Nanobody substitutions against a cyanobacterial cAMP-binding protein

The target was a cAMP-binding protein from Cyanobacteriota.

Target sequence: MTQYKHEDRNHNREAQGLHPLDAIASDCPDRPTVKGETGNPSRALIKYAHSAQILTQLNSGQLFVVDSRRRCGLIVYKRFHAEFVGPGAAVGGIFDIECQQTIPVGDLVLLYPESYEERQKAFAIRRHWIRLMEQLTEQPVSLHRTQMLLTQFQHYFDRETVIRLPDEAIARLVGVLPQTVRTIRRLEQKSPVTVAVG

Starting nanobody, numbered sequentially along the chain: EVQLVESGGGLVQPGGSLRLSCAASGRTSSLFAMGWFRQAPGKGRELVASIYLTTGYTYYPDSVEGRFTISRDNAKRMVYLQMNSLRAEDTAVYYCAASKTFFREDEYDYWGQGTQVTVSS

Co-folded model of the target and the binder:
């Protein structure tokens, strides 16, 4: 029996929904570690290894936040491109109405945003990631854009994680053909010295 | 090439304020972010503020949250650090740094030579 009629006597009522989420969040066996580390007694933590599970949740209209304490992210396919949803960013809801496929990157953990403030911060961070990726795609040379993205992903995520990403995912992120990505990946595997490309 | 030149360091009393400036020159269009780091004697270098140049998104560690404010003027290619309510533990060499990466990292690609900030009575 939930106690909806007890009004706590503390100062702010907008964050009062934290307690009901405890019961919902406790069922997932894939949760990374006991994570009330943020001071919330029962933040729901969802660890995803499979794109099908994530897509199902997003298609139900669920809003999530990419955990900002881990090196992880989510690639979201849209009609003609993809977006990288990085740490701290909102995913789902109004941002991802047209989501066609998702590809987890790194040790992905998705959190339920529990307050208005958490949602607003996550929305701002999502717009931030969108604009960062736009800045990258403004680079004029398609081989250069592809190299820049791959280099940054390899530095941030481990090499195995990036190798497993489909060529099409990278191509959609930076606006190139998949064969451009394939060519770059082959060159990087065979050459210990990066060729200077202006 | 990107060159960074800091200014505005000096001696200030506890509780006082100081504003650091960082002028960036060269091929600055390749930069995603700039930040301020500090290094006290015998300690490691730590980030105290960062800002993404295109979006204006900022980050602060807890130790300076609410006291330090980073800002940018892209037209002048300047980044500023406003430091208020200064404490003795803020005494350090402050470095401006710039990054060609869009992930937040501990390692930045370009660094200034640093400016000393000393907080003492």
């Amino acid at each position: 029996m939930t106690q909806y009629k007890h009004e706590d006597r503390n100062h702010n009522r907008e964050a009062q929904g934290l307690h009901p989420l405890d019961a919902i969040a406790s069922d997932c066996p894939d949760r990374p570690t006991v994570k009330g580390e943020t001071g919330n007694p029962s933040r729901a933590l969802i660890k995803y290894a499979h794109s099908a599970q994530i897509l199902t949740q997003l298609n139900s209209g669920q809003l999530f936040v990419v955990d900002s304490r881990r090196r992880c992210g989510l690639i979201v396919y849209k009609r003609f491109h993809a977006e990288f949803v990085g740490p701290g960013a909102a995913v789902g809801g109004i941002f991802d109405i047209e989501c066609q496929q998702t590809i987890p990157v790194g040790d992905l953990v998705l959190l339920y945003p529990e307050s208005y403030e958490e949602r607003q911060k996550a929305f701002a961070i999502r717009r931030h990631w969108i604009r960062l990726m736009e800045q990258l795609t403004e680079q004029p040379v398609s081989l250069h854009r592809t190299q820049m993205l791959l280099t940054q992903f390899q530095h941030y995520f481990d090499r195995e994680t990036v190798i497993r990403l489909p060529d099409e995912a990278i191509a959609r992120l930076v606006g190139v053909l998949p064969q451009t990505v394939r060519t770059i990946r082959r060159l990087e595997q065979k050459s210990p010295v990066t060729v200077a490309v202006g | 090439e990107v060159q960074l030149v800091e200014s505005g360091g000096g001696l200030v009393q506890p509780g006082g304020s100081l504003r650091l400036s960082c002028a960036a020159s060269g091929r600055t269009s390749s930069l995603f972010a700039m930040g301020w780091f500090r290094q006290a004697p015998g300690k490691g270098r730590e980030l105290v503020a960062s800002i993404y140049l295109t979006t204006g998104y900022t980050y602060y560690p807890d130790s300076v949250e609410g006291r330090f404010t980073i800002s940018r003027d892209n037209a002048k290619r300047m980044v500023y650090l406003q430091m208020n309510s200064l404490r003795a533990e803020d005494t350090a060499v402050y470095y401006c740094a710039a990054s060609k990466t869009f992930f937040r990292e501990d390692e930045y690609d370009y660094w200034g030579q640093g400016t000393q900030v000393t907080v003492s009575s």

All structures and effects on binding here are computed estimates, and none was measured.

Design 1. The K100→Y + F102→G variant's affinity was estimated to be far lower than that of the incumbent, the starting nanobody. In CDR3, F102 had lain against target W129, L132, M133, L136, L149, Q152 and F153, and both replaced residues had made backbone hydrogen bonds to target Q152. The variant could not be placed reliably. Emptying that largely hydrophobic site was a plausible cause, although the substitutions were not separated.

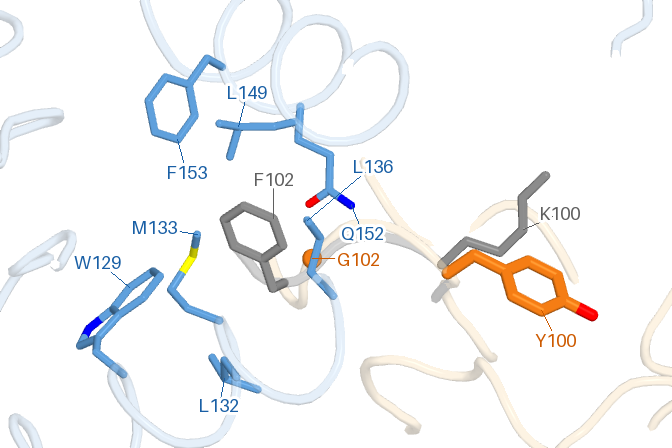
K100→Y + F102→G overlaid on the earlier pose near target W129, L132 and F153, with old side chains gray, new ones orange and target residues blue. Here and below, any dashes link polar atoms that lie close in one sampled model; a bond that most other predictions lack is treated as absent in the text.

Design 2. With Y57→I in place, the binder was predicted to underperform the incumbent. This CDR2 tyrosine had rested against I125 and H128 on a target helix. Isoleucine kept only H128, and the binder moved, suggesting that the shorter, branched side chain could not span the same surface.

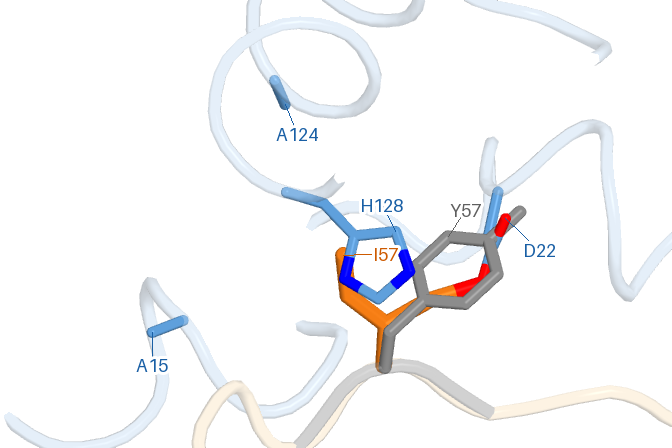
Y57→I near target A124 and H128, with the old binder overlaid on the new pose.

Design 3. Carrying F103→Y, the modelled complex appeared far less stable than the incumbent's. F103, in CDR3, had nestled among target F84, W129, Q152, F153, Y156 and F157. Tyrosine only grazed Y156, the binder shifted, and its E105 lost a salt bridge to target R71. This mostly aromatic pocket probably had neither room nor a hydrogen-bonding partner for the added hydroxyl.

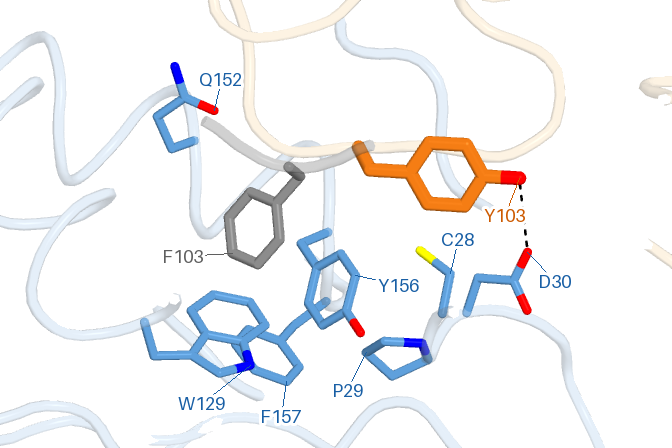
F103→Y with target W129, Q152, Y156 and F157.

Design 4. Following Y52→F + F103→K, the binder was expected to bind far less tightly than the incumbent. Y52, in CDR2, had leaned on target H128 and L132, while F103 had filled the aromatic pocket. No dependable binding arrangement emerged. Burying a charged lysine would be costly, but the loss of the Y52 hydroxyl could also have contributed.

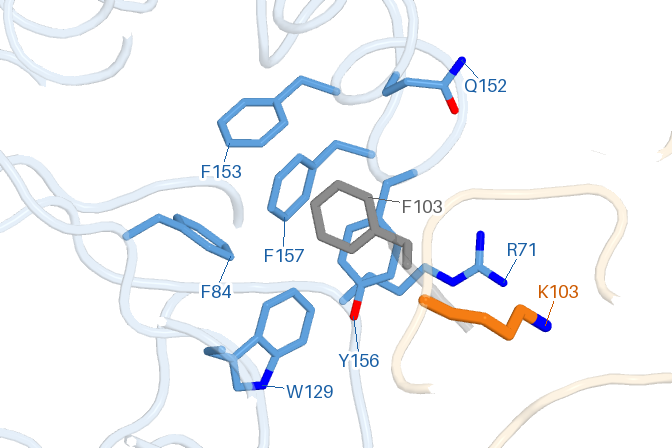
F103→K with target F84, W129, F153, Y156 and F157.

Design 5. For F102→Y, the predicted binding verdict was strongly unfavorable. Phenylalanine had sat among the target's W129, L132, M133 and neighboring nonpolar residues, whereas the tyrosine variant had no trustworthy placement. Since only a hydroxyl had been added, the site seemed intolerant of extra length or polarity at the ring's tip.

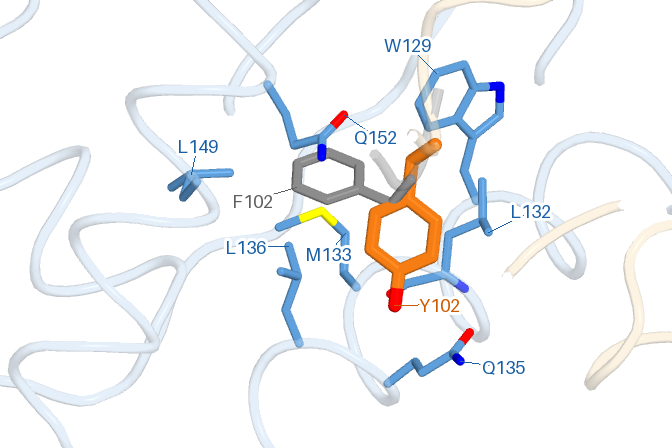
F102→Y with target W129, L132, M133, L136 and L149.

Design 6. Set against the incumbent, the Y52→L variant was far inferior in predicted binding. The tyrosine's contacts with target H128 and L132 gave way to an uncertain complex. Leucine is hydrophobic too, so the result suggested a need for something more specific, perhaps a flat ring or its hydroxyl.

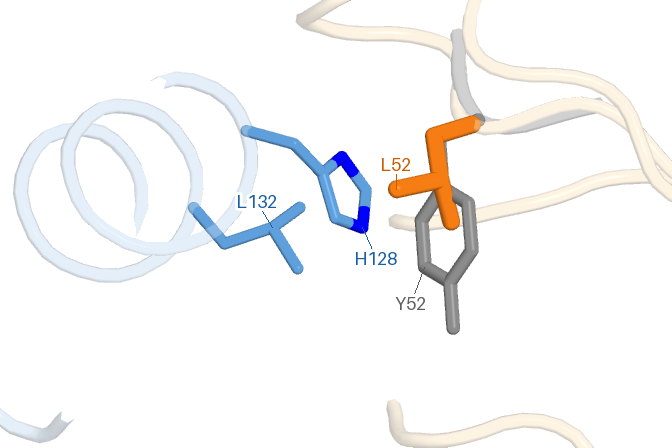
Y52→L overlaid on the earlier pose beside target H128 and L132.

Design 7. The F103→V variant's affinity was estimated to be far below the incumbent's, and its position on the target was unresolved. Valine is nonpolar but probably too short to reach the target's F84, W129, F153 and F157 as phenylalanine had. Together with design 3, this implied that both size and polarity mattered here.

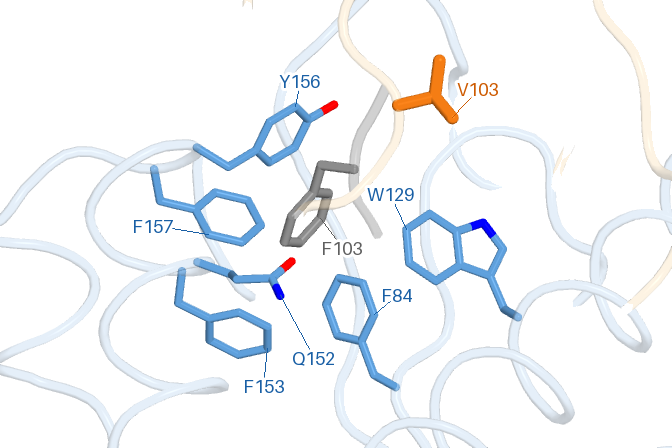
F103→V overlaid on the earlier pose among target F84, W129, F153 and F157.

Design 8. With F32→N in place, the binder was predicted to fall far short of the incumbent. In CDR1, F32 had covered target L132, Q135 and L136, and without it no convincing complex was obtained. A small polar amide was presumably a poor cover for the leucines on this helix face.

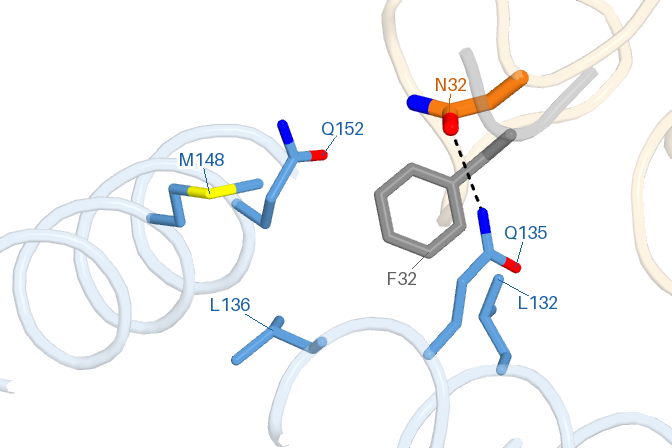
F32→N with target L132, Q135 and L136.

Design 9. Carrying Y57→F, the modelled complex appeared more stable, and this design became the incumbent. The binder adjusted its position, but phenylalanine touched target I125 and H128 just as tyrosine had. The contacts therefore did not explain the gain, though a ring without a hydroxyl may have been easier to bury beside I125.

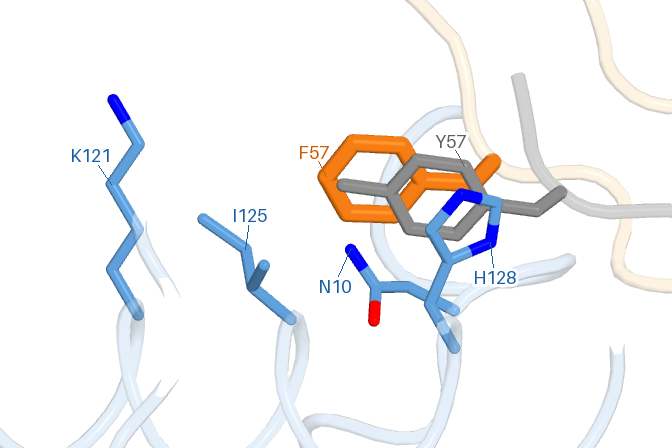
Y57→F with target I125 and H128.

Design 10. Following F57→Q, the binder was expected to bind far less tightly than the incumbent. It shifted, and glutamine retained target H128 but lost I125, as isoleucine had in design 2. The pattern suggested that position 57 needed both reach and a nonpolar surface.

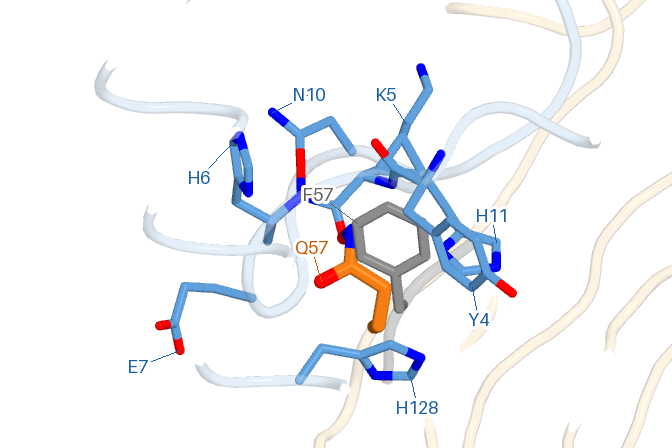
F57→Q with target H128 and N-terminal residues including Y4, E7 and N10.

Design 11. For Y52→N, the predicted verdict on binding was strongly unfavorable. Tyrosine had lain across target H128 and L132, but the asparagine variant could not be positioned with any certainty. Neither a small polar side chain nor the earlier leucine had replaced it, consistent with a need for tyrosine's size and shape.

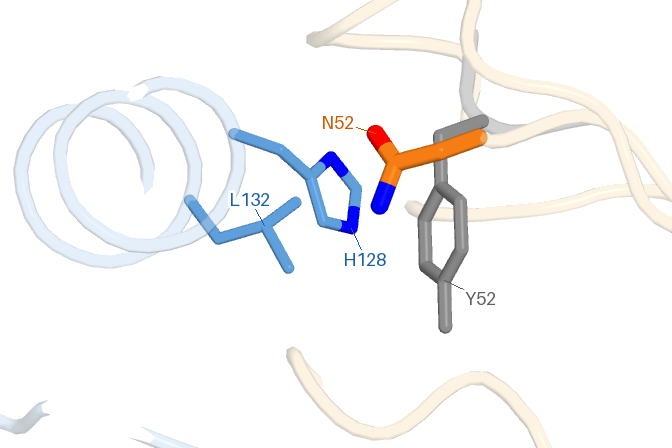
Y52→N overlaid on the earlier pose beside target H128 and L132.

Design 12. Compared with the incumbent, the T101→G variant was superior in predicted binding and took its place, retaining F57. This CDR3 threonine had pressed against target Q152, which glycine only brushed. As the binder resettled, its F102 picked up target L149 and released L136. Glycine's backbone freedom may have let the loop seat its hydrophobic side chains better.

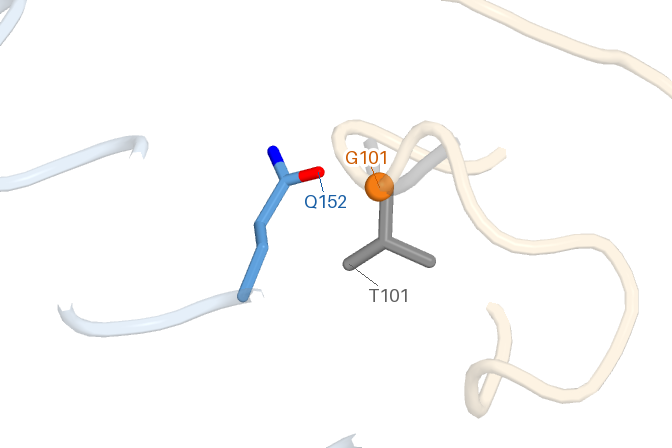
T101→G beside target Q152.

Design 13. The A33→K + F102→M variant's affinity was estimated to be higher than the incumbent's, and both substitutions were carried forward. Position 33, in CDR1, made no consistent target contact as either residue. In a shifted pose, M102 kept target W129, Q152 and F153 and the backbone hydrogen bond to Q152, while exchanging L132 and L149 for M133 and L136. Flexible, nonpolar methionine may have conformed to a site that had not suited tyrosine, but neither substitution could be credited alone.

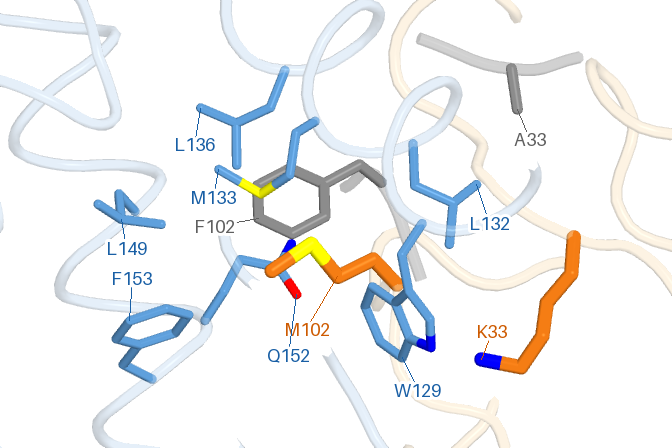
A33→K + F102→M with target W129, M133, L136, Q152 and F153.

Design 14. With F57→M + K100→S in place, the binder was predicted to roughly match the incumbent, which was retained. F57 had by then also reached target A124; methionine lost that contact as the binder moved, but kept I125 and H128. S100 preserved the hydrogen bond to target Q152, which used the backbone and needed no lysine. Both substitutions seemed tolerable, although opposing effects could have cancelled.

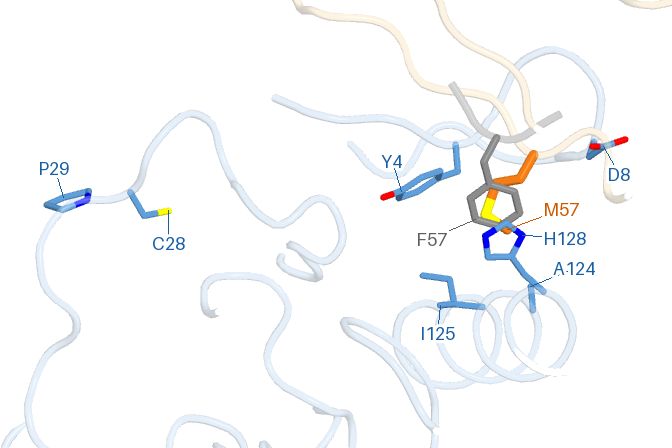
F57→M with target A124, I125 and H128.

Design 15. Carrying T58→S, the modelled complex appeared about as stable as the incumbent's, and the substitution was not kept. This CDR2 threonine had no persistent target contact, and serine merely skimmed target S26 in a shifted pose. Removing a methyl group at the interface's edge apparently mattered little.

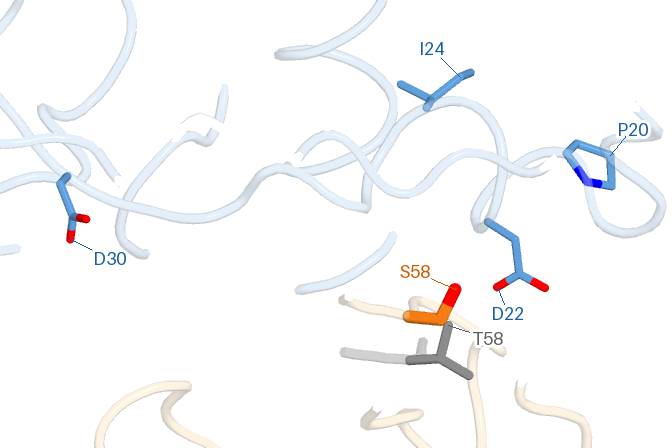
T58→S with target P20, D22, I24 and D30.

Design 16. Following T58→I, the binder was expected to bind about as tightly as the incumbent, which again stayed. Where threonine had made no lasting contact, isoleucine lightly touched target K5. The binder moved and its E105 gained a hydrogen bond to target Y156, without evident net benefit. Position 58 thus seemed to accept polar and nonpolar residues alike.

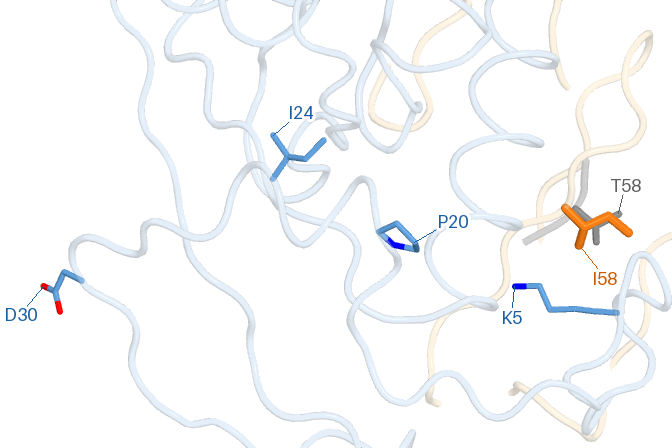
T58→I with target K5, P20, I24 and D30.

Design 17. For F57→I + F103→K, the predicted binding verdict was strongly unfavorable. F57 had lain along target A124, I125 and H128, and F103 among target F84, W129, F153, Y156 and F157. The variant yielded no credible placement. Isoleucine at 57 had already fared poorly alone, and lysine was probably ill suited to the aromatic pocket, so both may have contributed.

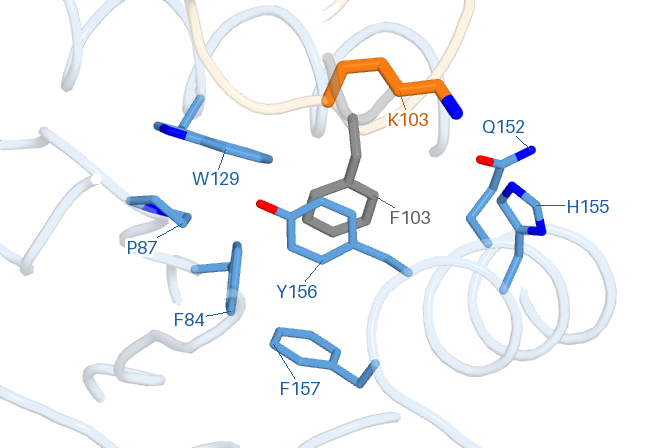
F103→K with target F84, W129, Y156 and F157.

The best design overall was design 13, which carried A33→K + Y57→F + T101→G + F102→M. It was predicted to bind far better than the starting nanobody, with a confidently modelled interface.

Final sequence: EVQLVESGGGLVQPGGSLRLSCAASGRTSSLFKMGWFRQAPGKGRELVASIYLTTGFTYYPDSVEGRFTISRDNAKRMVYLQMNSLRAEDTAVYYCAASKGMFREDEYDYWGQGTQVTVSS

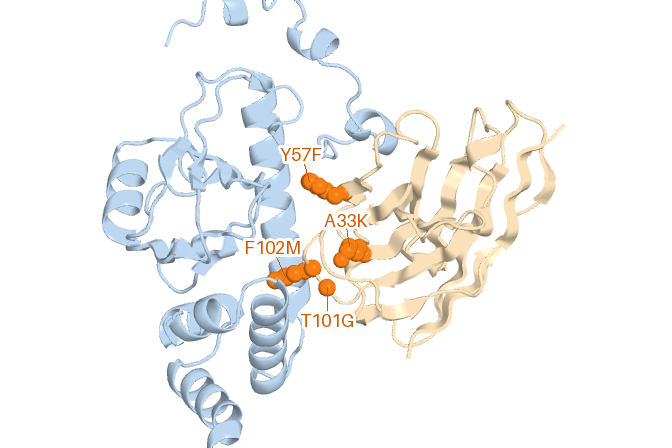
The whole final complex, with the target pale blue, the binder pale orange and the side chains that differ from the start as orange spheres.

For this target, the predictions favored nonpolar side chains fitted closely to the helical surfaces spanning A124 to L136 and L149 to Y156. Binder position 103 needed phenylalanine in the aromatic pocket, where tyrosine and valine fared badly, as did both designs containing lysine. Position 102 accepted phenylalanine or, alongside K33, methionine, but not tyrosine. Glycine was preferred to threonine at neighboring 101.

Along the target's A124 to L136 helix, the predictions favored keeping binder F32 and Y52 and placing phenylalanine at 57, with methionine a possible alternative. The final model also retained hydrogen bonds from binder L31 to target Q135, T54 to R131 and Q135, T55 to H128, and the backbones of K100 and M102 to Q152. Binder positions 58 and probably 100 offered some freedom. The changes to avoid were adding a hydroxyl at 102 or 103, and replacing the rings at 32, 52, 57 or 103 with short branched or polar side chains.